# Mutating a nanobody against a Lokiarchaeota Roadblock/LAMTOR2 protein

The starting design is a nanobody that sets all three CDR loops, and a little framework, against a patch of helix and loop on its target, a Roadblock/LAMTOR2 domain-containing protein from a Candidatus Lokiarchaeota archaeon.

Target sequence: MKDVINSTQICNFLDDVEHNFPNFVAAVISDSDGLPIGSKIPKGFQYQENILALEAITREKGFLENSNYIKVKVALNEDKSVRLLLLLNKPKNYLNGFKNLKRIVQRQMLF

Starting nanobody: QVQLVESGGGLVQAGGSLRLSCAASGRTDSIYLVGWFRQAPGKEREIVGAILWSGGGTYYADSVRGRVTISRDYAQNTVYLQMNSLKPEDTAVYYCAASTFSSSGSLKRVSFYSYWGQGTQVTVSS

A model of the two together, with the target as the first chain:
Amino acid sequence: MKDVINSTQICNFLDDVEHNFPNFVAAVISDSDGLPIGSKIPKGFQYQENILALEAITREKGFLENSNYIKVKVALNEDKSVRLLLLLNKPKNYLNGFKNLKRIVQRQMLF
Amino acid sequence: QVQLVESGGGLVQAGGSLRLSCAASGRTDSIYLVGWFRQAPGKEREIVGAILWSGGGTYYADSVRGRVTISRDYAQNTVYLQMNSLKPEDTAVYYCAASTFSSSGSLKRVSFYSYWGQGTQVTVSS
């Protein structure tokens, strides 16, 4: 039986991601069908949650192709059925953030 | 209310090109997103791609990647689906659909879209 994912646990995960990127803009977690599972998006952001969820699973050209954001797309589980989109501002030093993101993804047990 | 009318379907040989049109009328200022869907015989309706009504972005399904382009004529409130390098498996009824606001759910699902055209048949012969 599939675990019920606690919304507090999803929020804590996204807060941890945000903490590791000084240039953080937004993040969305999506299933393989483009359905939003959770998000951290600024108020009044130009892209709505479901647009970002589809972008998270889009391999190439998507809604944000011409945006000025750095787009980071990461699988959160082994079968890659849950994906994270992370949007970051340019230009910022974020090398430590990526190392920490890898650790956070590897240690989480939510997905 | 939004009304959508597709046109431009027809018979075309494999390797050919076809441009479909979706004319929108009514409360077009309320449109958020227009999607193109297709339904082959015996199959579920599936997304081909989508365009933000305001401009600034398009999405294409993997099955048509690199072969289609979605665009909008702002003056005529018309959305186009340009299809190139057509294959027999592209044979389907093609629908345009509109959503007037963001709601929960996937943009790939038919249930996200409230307004639909009547469909236009595209037949690709070998």

Numbering is sequential along each chain, with no antibody scheme. The target's helical Asn50, Ile51 and Leu54 form the middle of the site, and CDR3 Leu107 lies against all three. Target Phe63, in a loop, is surrounded by the binder's Leu33, Leu52 and Tyr59, while CDR1 Tyr32 rests on target Gln48 and Ile51. Salt bridges join binder Arg109 to target Asp33, and binder Asp62 to target Arg59.

Nothing here is measured in the lab: the structures and the effect of every mutation are computed. Each mutant is made from, and compared with, the best design so far, called the template.

## G57T

Under G57T, predicted affinity for the target goes down. CDR2 Gly57 only brushes target Phe63, and the mutant cannot be placed reliably on the target. A branched side chain may crowd this spot, or the loop may need glycine's backbone freedom.

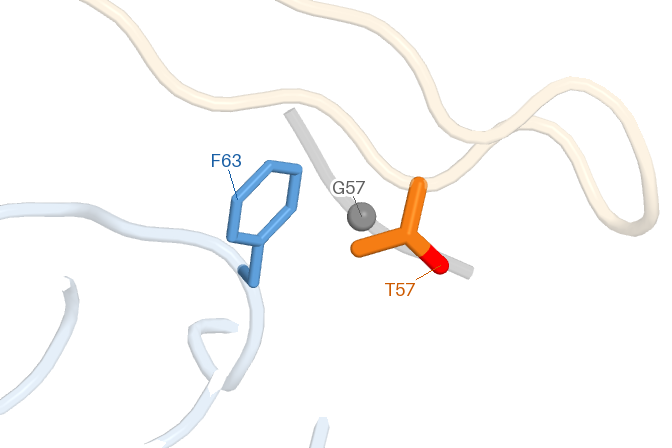
G57T beside target Phe63, with the old side chain gray, the new one orange and target residues blue. Each close-up shows one of several predicted models, with close polar atoms joined by dashes; the text goes by what most predictions agree on, which may be fewer bonds.

## L33G+A50I+G105D

The L33G+A50I+G105D mutant is predicted to be a weaker binder than the template, and its pose is uncertain. Glycine removes the side chain that binder Leu33 lays against target Phe63, which binder Ala50 only grazes. G105D adds a charge near target Leu35, Pro36 and Asn50. Lost packing or a poorly solvated carboxylate could be responsible, but the effects cannot be separated.

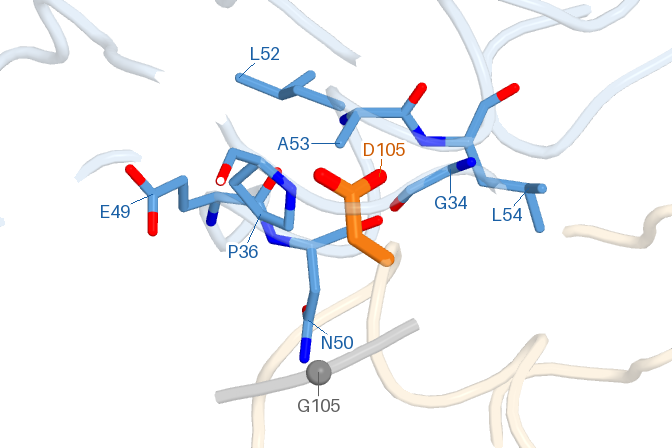
G105D, overlaid on the template's pose, near target Gly34, Pro36 and Asn50.

## T58A+L107R+K108I

With T58A+L107R+K108I, the nanobody is expected to grip the target worse. In the template, binder Thr58 makes a backbone hydrogen bond with target Phe63, and binder Leu107 and Lys108 both lean on target Leu54. No dependable pose emerges for the mutant. I suspect L107R, which puts a charge on the hydrophobic middle of the site, though it is not tested alone.

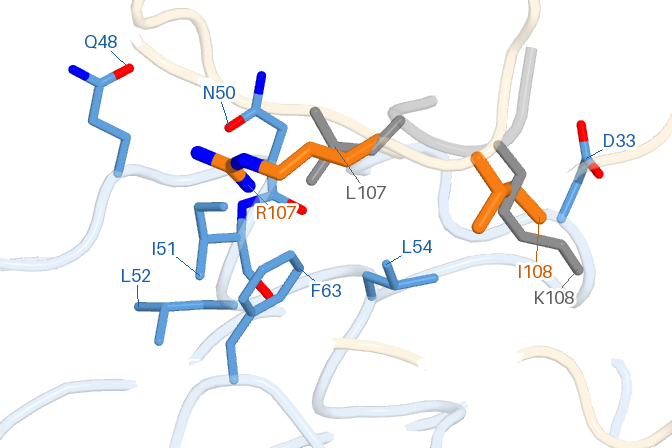
L107R+K108I on the template's pose, with target Asp33, Asn50, Ile51 and Leu54.

## T58L

T58L is a predicted regression from the template. Binder Thr58 bonds to target Phe63 through its main chain, which leucine could also do, so the old contact does not explain the loss. The mutant's placement is too doubtful to help.

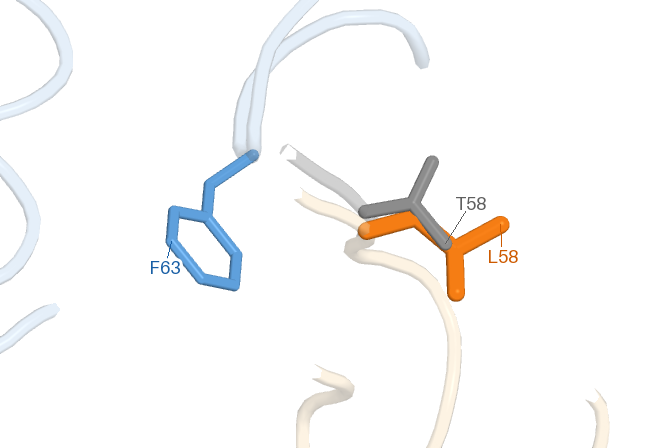
T58L next to target Phe63.

## Y59G+G105A

The prediction places Y59G+G105A below the template, without a clear binding mode. Binder Tyr59 spans target Leu54, Thr58 and Phe63, so deleting its ring plausibly leaves a hole between helix and loop. G105A may also contribute, by adding a methyl close to target Leu35, Pro36 and Asn50.

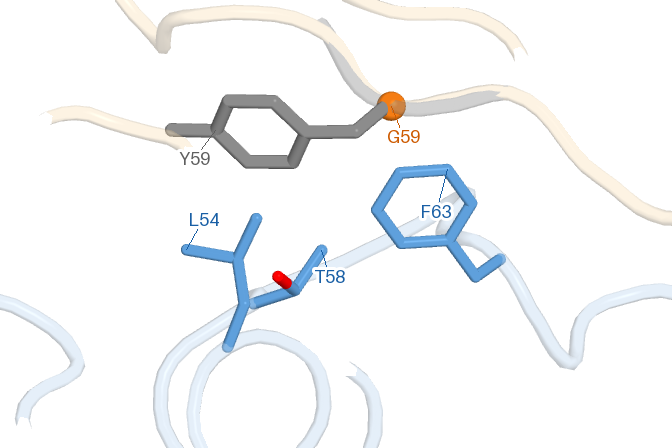
Y59G on the template's pose, facing target Leu54, Thr58 and Phe63.

## G105M+S106Y+K108Q

Carrying G105M+S106Y+K108Q, the nanobody is predicted to bind worse than the template. Binder Ser106 hydrogen-bonds to the backbone of target Asp33, so this stretch of CDR3 runs close to the surface and may lack room for two bulky residues. Binder position 108 also loses its positive charge. The new contacts cannot be read with confidence.

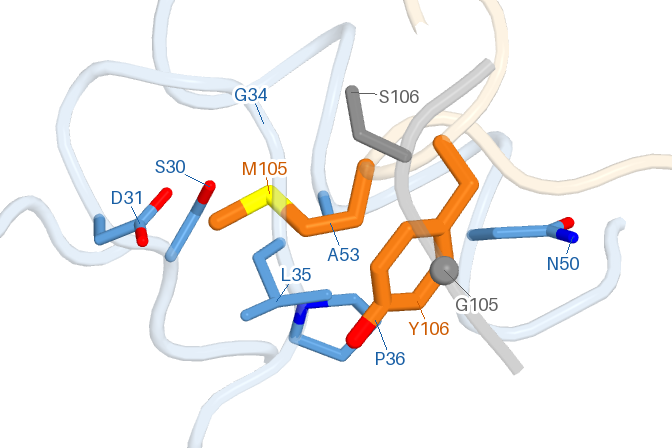
G105M+S106Y on the template's pose, near target Gly34, Leu35, Pro36 and Asn50.

## Y32D+G57F

Under Y32D+G57F, computed affinity falls and the pose becomes unreliable. Aspartate replaces the binder ring lying on target Gln48 and Ile51, while phenylalanine replaces a glycine skimming target Phe63. Either lost cover or added bulk could account for the drop.

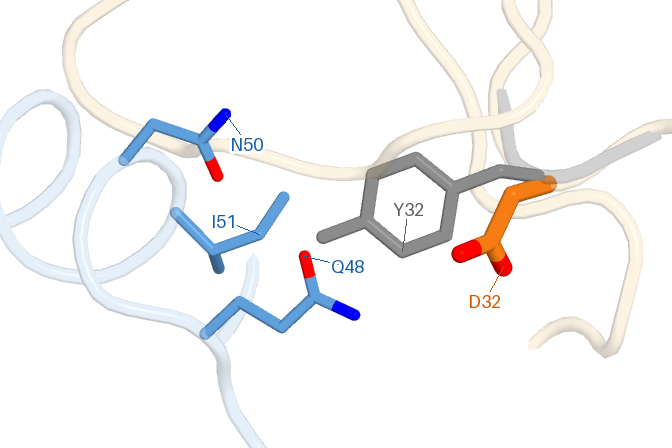
Y32D on the template's pose, beside target Gln48, Asn50 and Ile51.

## G57P+S106D

Set against the template, G57P+S106D is modelled as a weaker binder, with no settled position on the target. Proline restricts the CDR2 backbone near target Phe63. Aspartate removes the binder serine that bonds to the main chain of target Asp33, and its charge may be repelled by that acidic residue.

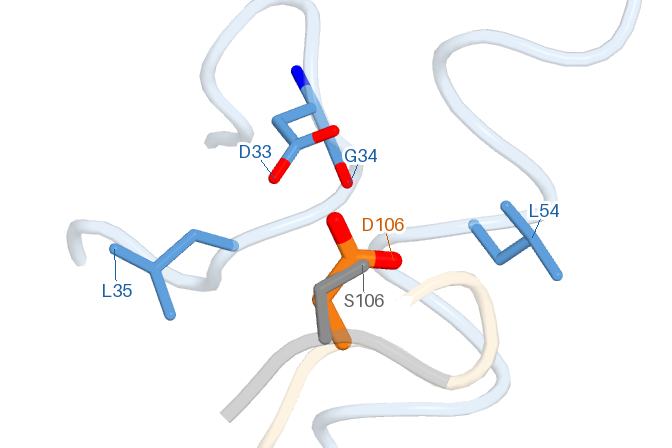
S106D on the template's pose, near target Asp33, Gly34, Leu35 and Leu54.

## Y32V

With Y32V, the predicted grip on the target loosens. Valine is hydrophobic but short, and probably cannot reach across target Gln48 and Ile51 as binder Tyr32 does. There is no trustworthy mutant pose to check this against.

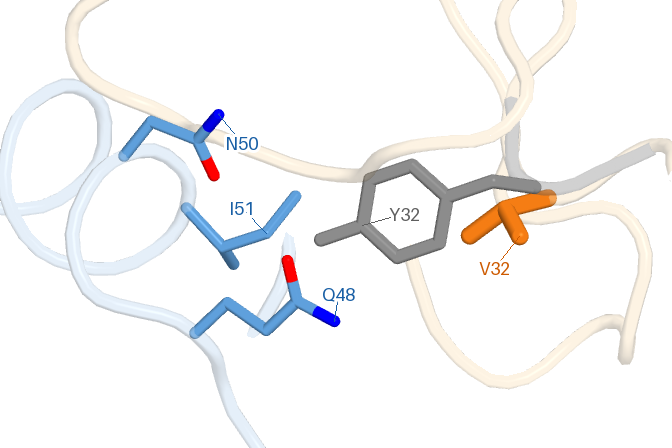
Y32V on the template's pose, with target Gln48, Asn50 and Ile51.

## Y32Q

Y32Q comes out as a computed step back from the template, and its contacts are unresolved. Glutamine has length and hydrogen-bonding groups but no broad ring to lay on target Gln48 and Ile51. In this template, that packing seems to matter.

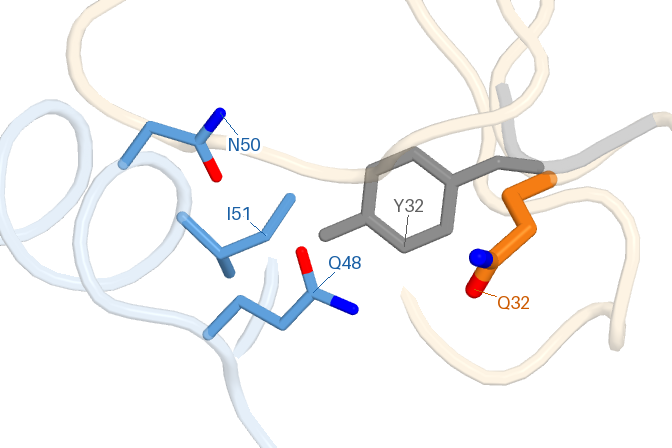
Y32Q on the template's pose, with target Gln48, Asn50 and Ile51.

## T58A+L107Y

The calculation puts T58A+L107Y below the template and yields no convincing complex. Alanine could in principle keep the backbone bond to target Phe63. Tyrosine may be too large for the seat that binder Leu107 occupies on target Asn50, Ile51 and Leu54, although the pair does not isolate it.

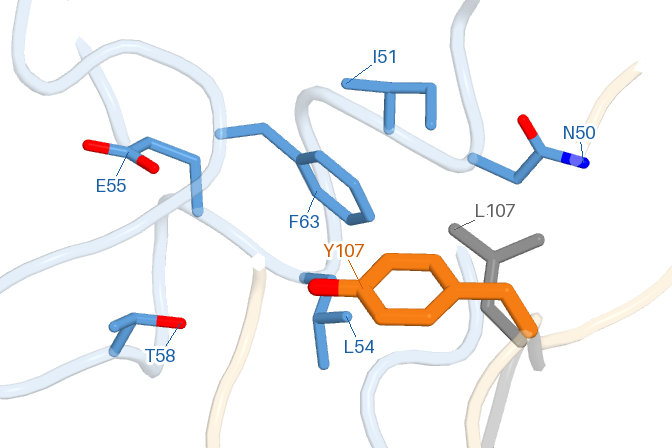
L107Y on the template's pose, among target Asn50, Ile51, Leu54 and Phe63.

## G105L+R109N

Carrying G105L+R109N, the nanobody is expected to bind less well than the template, and where it sits is unclear. Neutral asparagine cannot replace the salt bridge from binder Arg109 to target Asp33, and leucine adds bulk near target Leu35 and Asn50. Either could be costly.

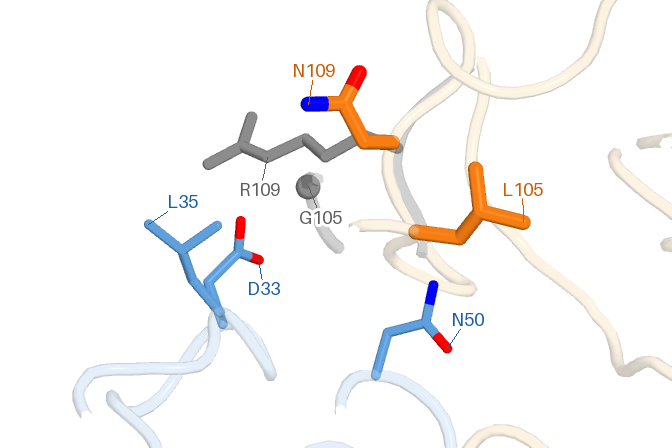
G105L+R109N on the template's pose, with target Asp33, Leu35 and Asn50.

## Y32N+K108G+R109G

Under Y32N+K108G+R109G, modelled affinity drops, with no reliable pose. The binder gives up the ring on target Gln48 and Ile51, the lysine on target Leu54 and the arginine paired with target Asp33. Adjacent glycines probably loosen CDR3 as well.

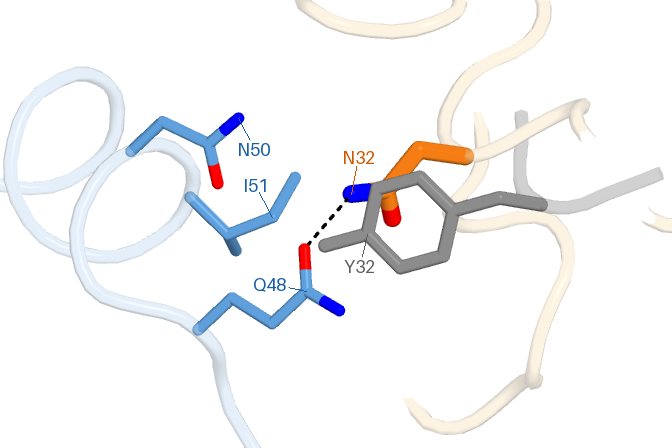
Y32N beside target Gln48, Asn50 and Ile51.

## A50S+T58V

The A50S+T58V mutant is a weaker predicted binder, so the starting design remains the template. Both binder positions border target Phe63. A serine hydroxyl may suit that ring poorly, while valine should still permit the backbone bond, but the mutant's geometry is too uncertain to assign a cause.

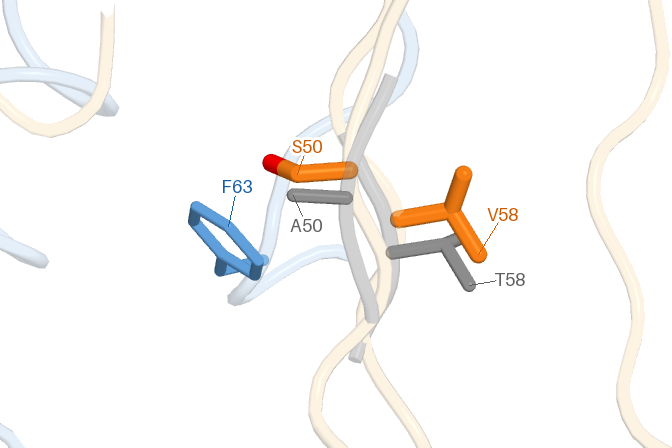
A50S+T58V around target Phe63.

## K108R

With K108R, the nanobody is predicted to grip the target far better, and this mutant becomes the template. Binder Lys108 simply lies against target Leu54, whereas arginine keeps that contact and adds a salt bridge to target Asp33. Its longer reach and flat guanidinium group probably let it serve the leucine and the carboxylate at once.

Elsewhere, binder Tyr32 gains a hydrogen bond to target Asn50 and binder Ser106 settles against target Leu35, while binder Leu107 eases off that same asparagine. As the only mutation, K108R gets the credit, though some of the gain may come through these adjustments.

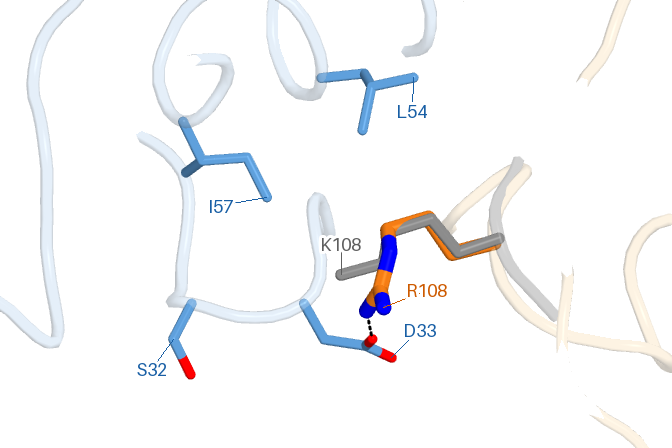
K108R with target Ser32, Asp33, Leu54 and Ile57.

## T58A

T58A gives essentially no predicted change from the K108R template and is not kept. In this template binder Thr58 only grazes target Gly62 and Phe63, and alanine does the same. The threonine side chain appears to contribute little.

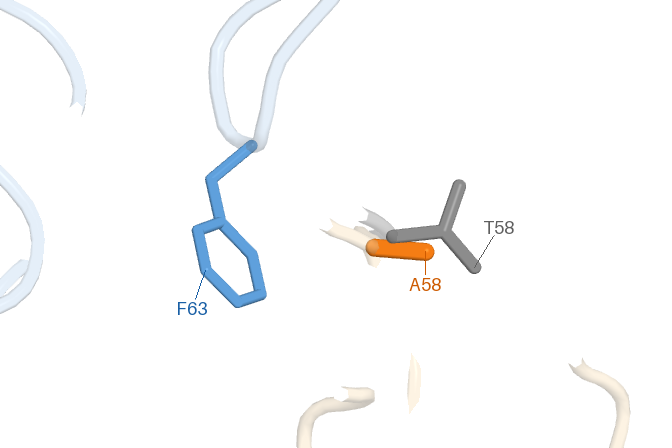
T58A next to target Phe63.

## L33M+A50I+T58A

The prediction places L33M+A50I+T58A above the template, and all three mutations are carried forward with K108R. Binder Met33 keeps leucine's contact with target Phe63, and binder Ile50 now presses against the ring that alanine hardly reaches. Binder Ala58 stays peripheral.

Binder Leu107 regains target Asn50 but loses its packing on target Phe63. The template's salt bridge from binder Arg65 to target Glu60 also goes, as does the packing of binder Phe112 on target Asn50.

Since T58A alone is neutral, fuller hydrophobic enclosure of the phenylalanine is the likeliest explanation, though L33M and A50I cannot be told apart. A50I also appears in the weaker L33G+A50I+G105D mutant, so a losing combination need not condemn each of its members.

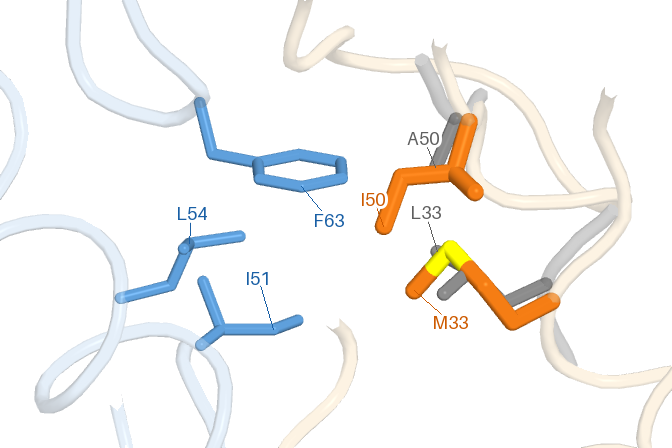
L33M+A50I with target Ile51, Leu54 and Phe63.

## Y32Q+F112P

Carrying Y32Q+F112P, the nanobody is predicted to bind better than the template, and both mutations are kept. Binder Gln32 still lies against target Gln48 and Ile51, and trades tyrosine's hydrogen bond to target Asn50 for one to target Gln48. Binder position 112 only skims target Asn50 before and after, so any effect of proline may come through loop shape.

Salt bridges return between binder Asp62 and target Arg59, and between binder Arg65 and target Glu60. Binder Ser103 gains a hydrogen bond to target Gln48, while binder Leu52 loses its packing on target Ile51.

Y32Q alone is unfavorable in the starting design. The remodelled interface may now support glutamine, or F112P may supply the gain; this pair cannot settle which.

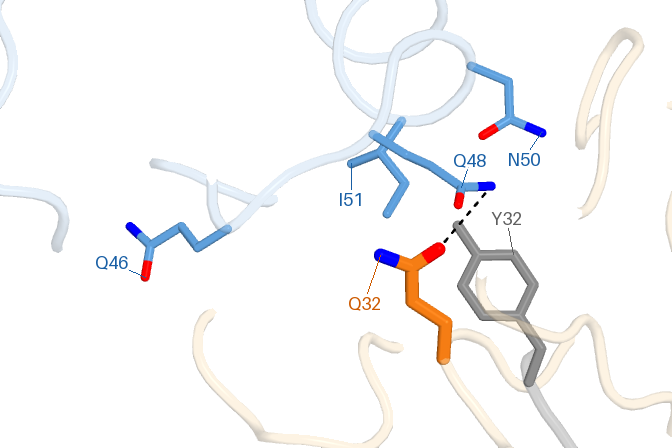
Y32Q with target Gln46, Gln48, Asn50 and Ile51.

## Y32Q+L33M+A50I+T58A+K108R+F112P

This combination is the best design overall. It is predicted to bind far better than the start, with moderate confidence in the modelled interface.

Final nanobody: QVQLVESGGGLVQAGGSLRLSCAASGRTDSIQMVGWFRQAPGKEREIVGIILWSGGGAYYADSVRGRVTISRDYAQNTVYLQMNSLKPEDTAVYYCAASTFSSSGSLRRVSPYSYWGQGTQVTVSS

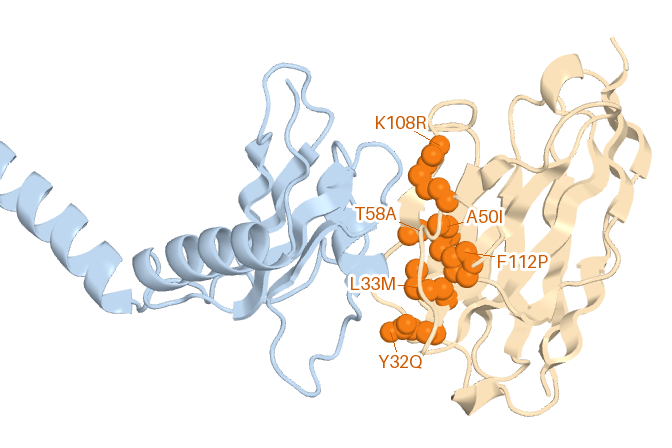
The whole final complex, with the target pale blue, the binder pale orange and side chains that differ from the start as orange spheres.

## What this target wants from a binder

The predictions most clearly favor arginine at binder position 108, where it covers target Leu54 and joins binder Arg109 in pairing with target Asp33. They also favor a well-filled hydrophobic center, although that evidence comes from combined mutations. Binder Leu107 sits on the target helix, binder Tyr59 reaches from helix to loop, and binder Met33 and Ile50 close around target Phe63.

At the polar edge, the favored residues at binder position 32 are long enough to lie across target Gln48 and Ile51 and can hydrogen-bond: tyrosine in the starting context, or glutamine alongside the other retained mutations. Small binder residues, Ser103, Gly105 and Ser106, supply close hydrogen bonds, and framework Asp62 and Arg65 complement target Arg59 and Glu60.

The predictions argue against replacing binder Gly57, or placing leucine at binder position 58, where threonine and alanine both serve. They also disfavor short side chains at binder position 32, and combinations that strip binder positions 33 or 59 to glycine, add bulk or negative charge at 105 and 106, put arginine or tyrosine at 107, or remove the positive charges facing target Asp33.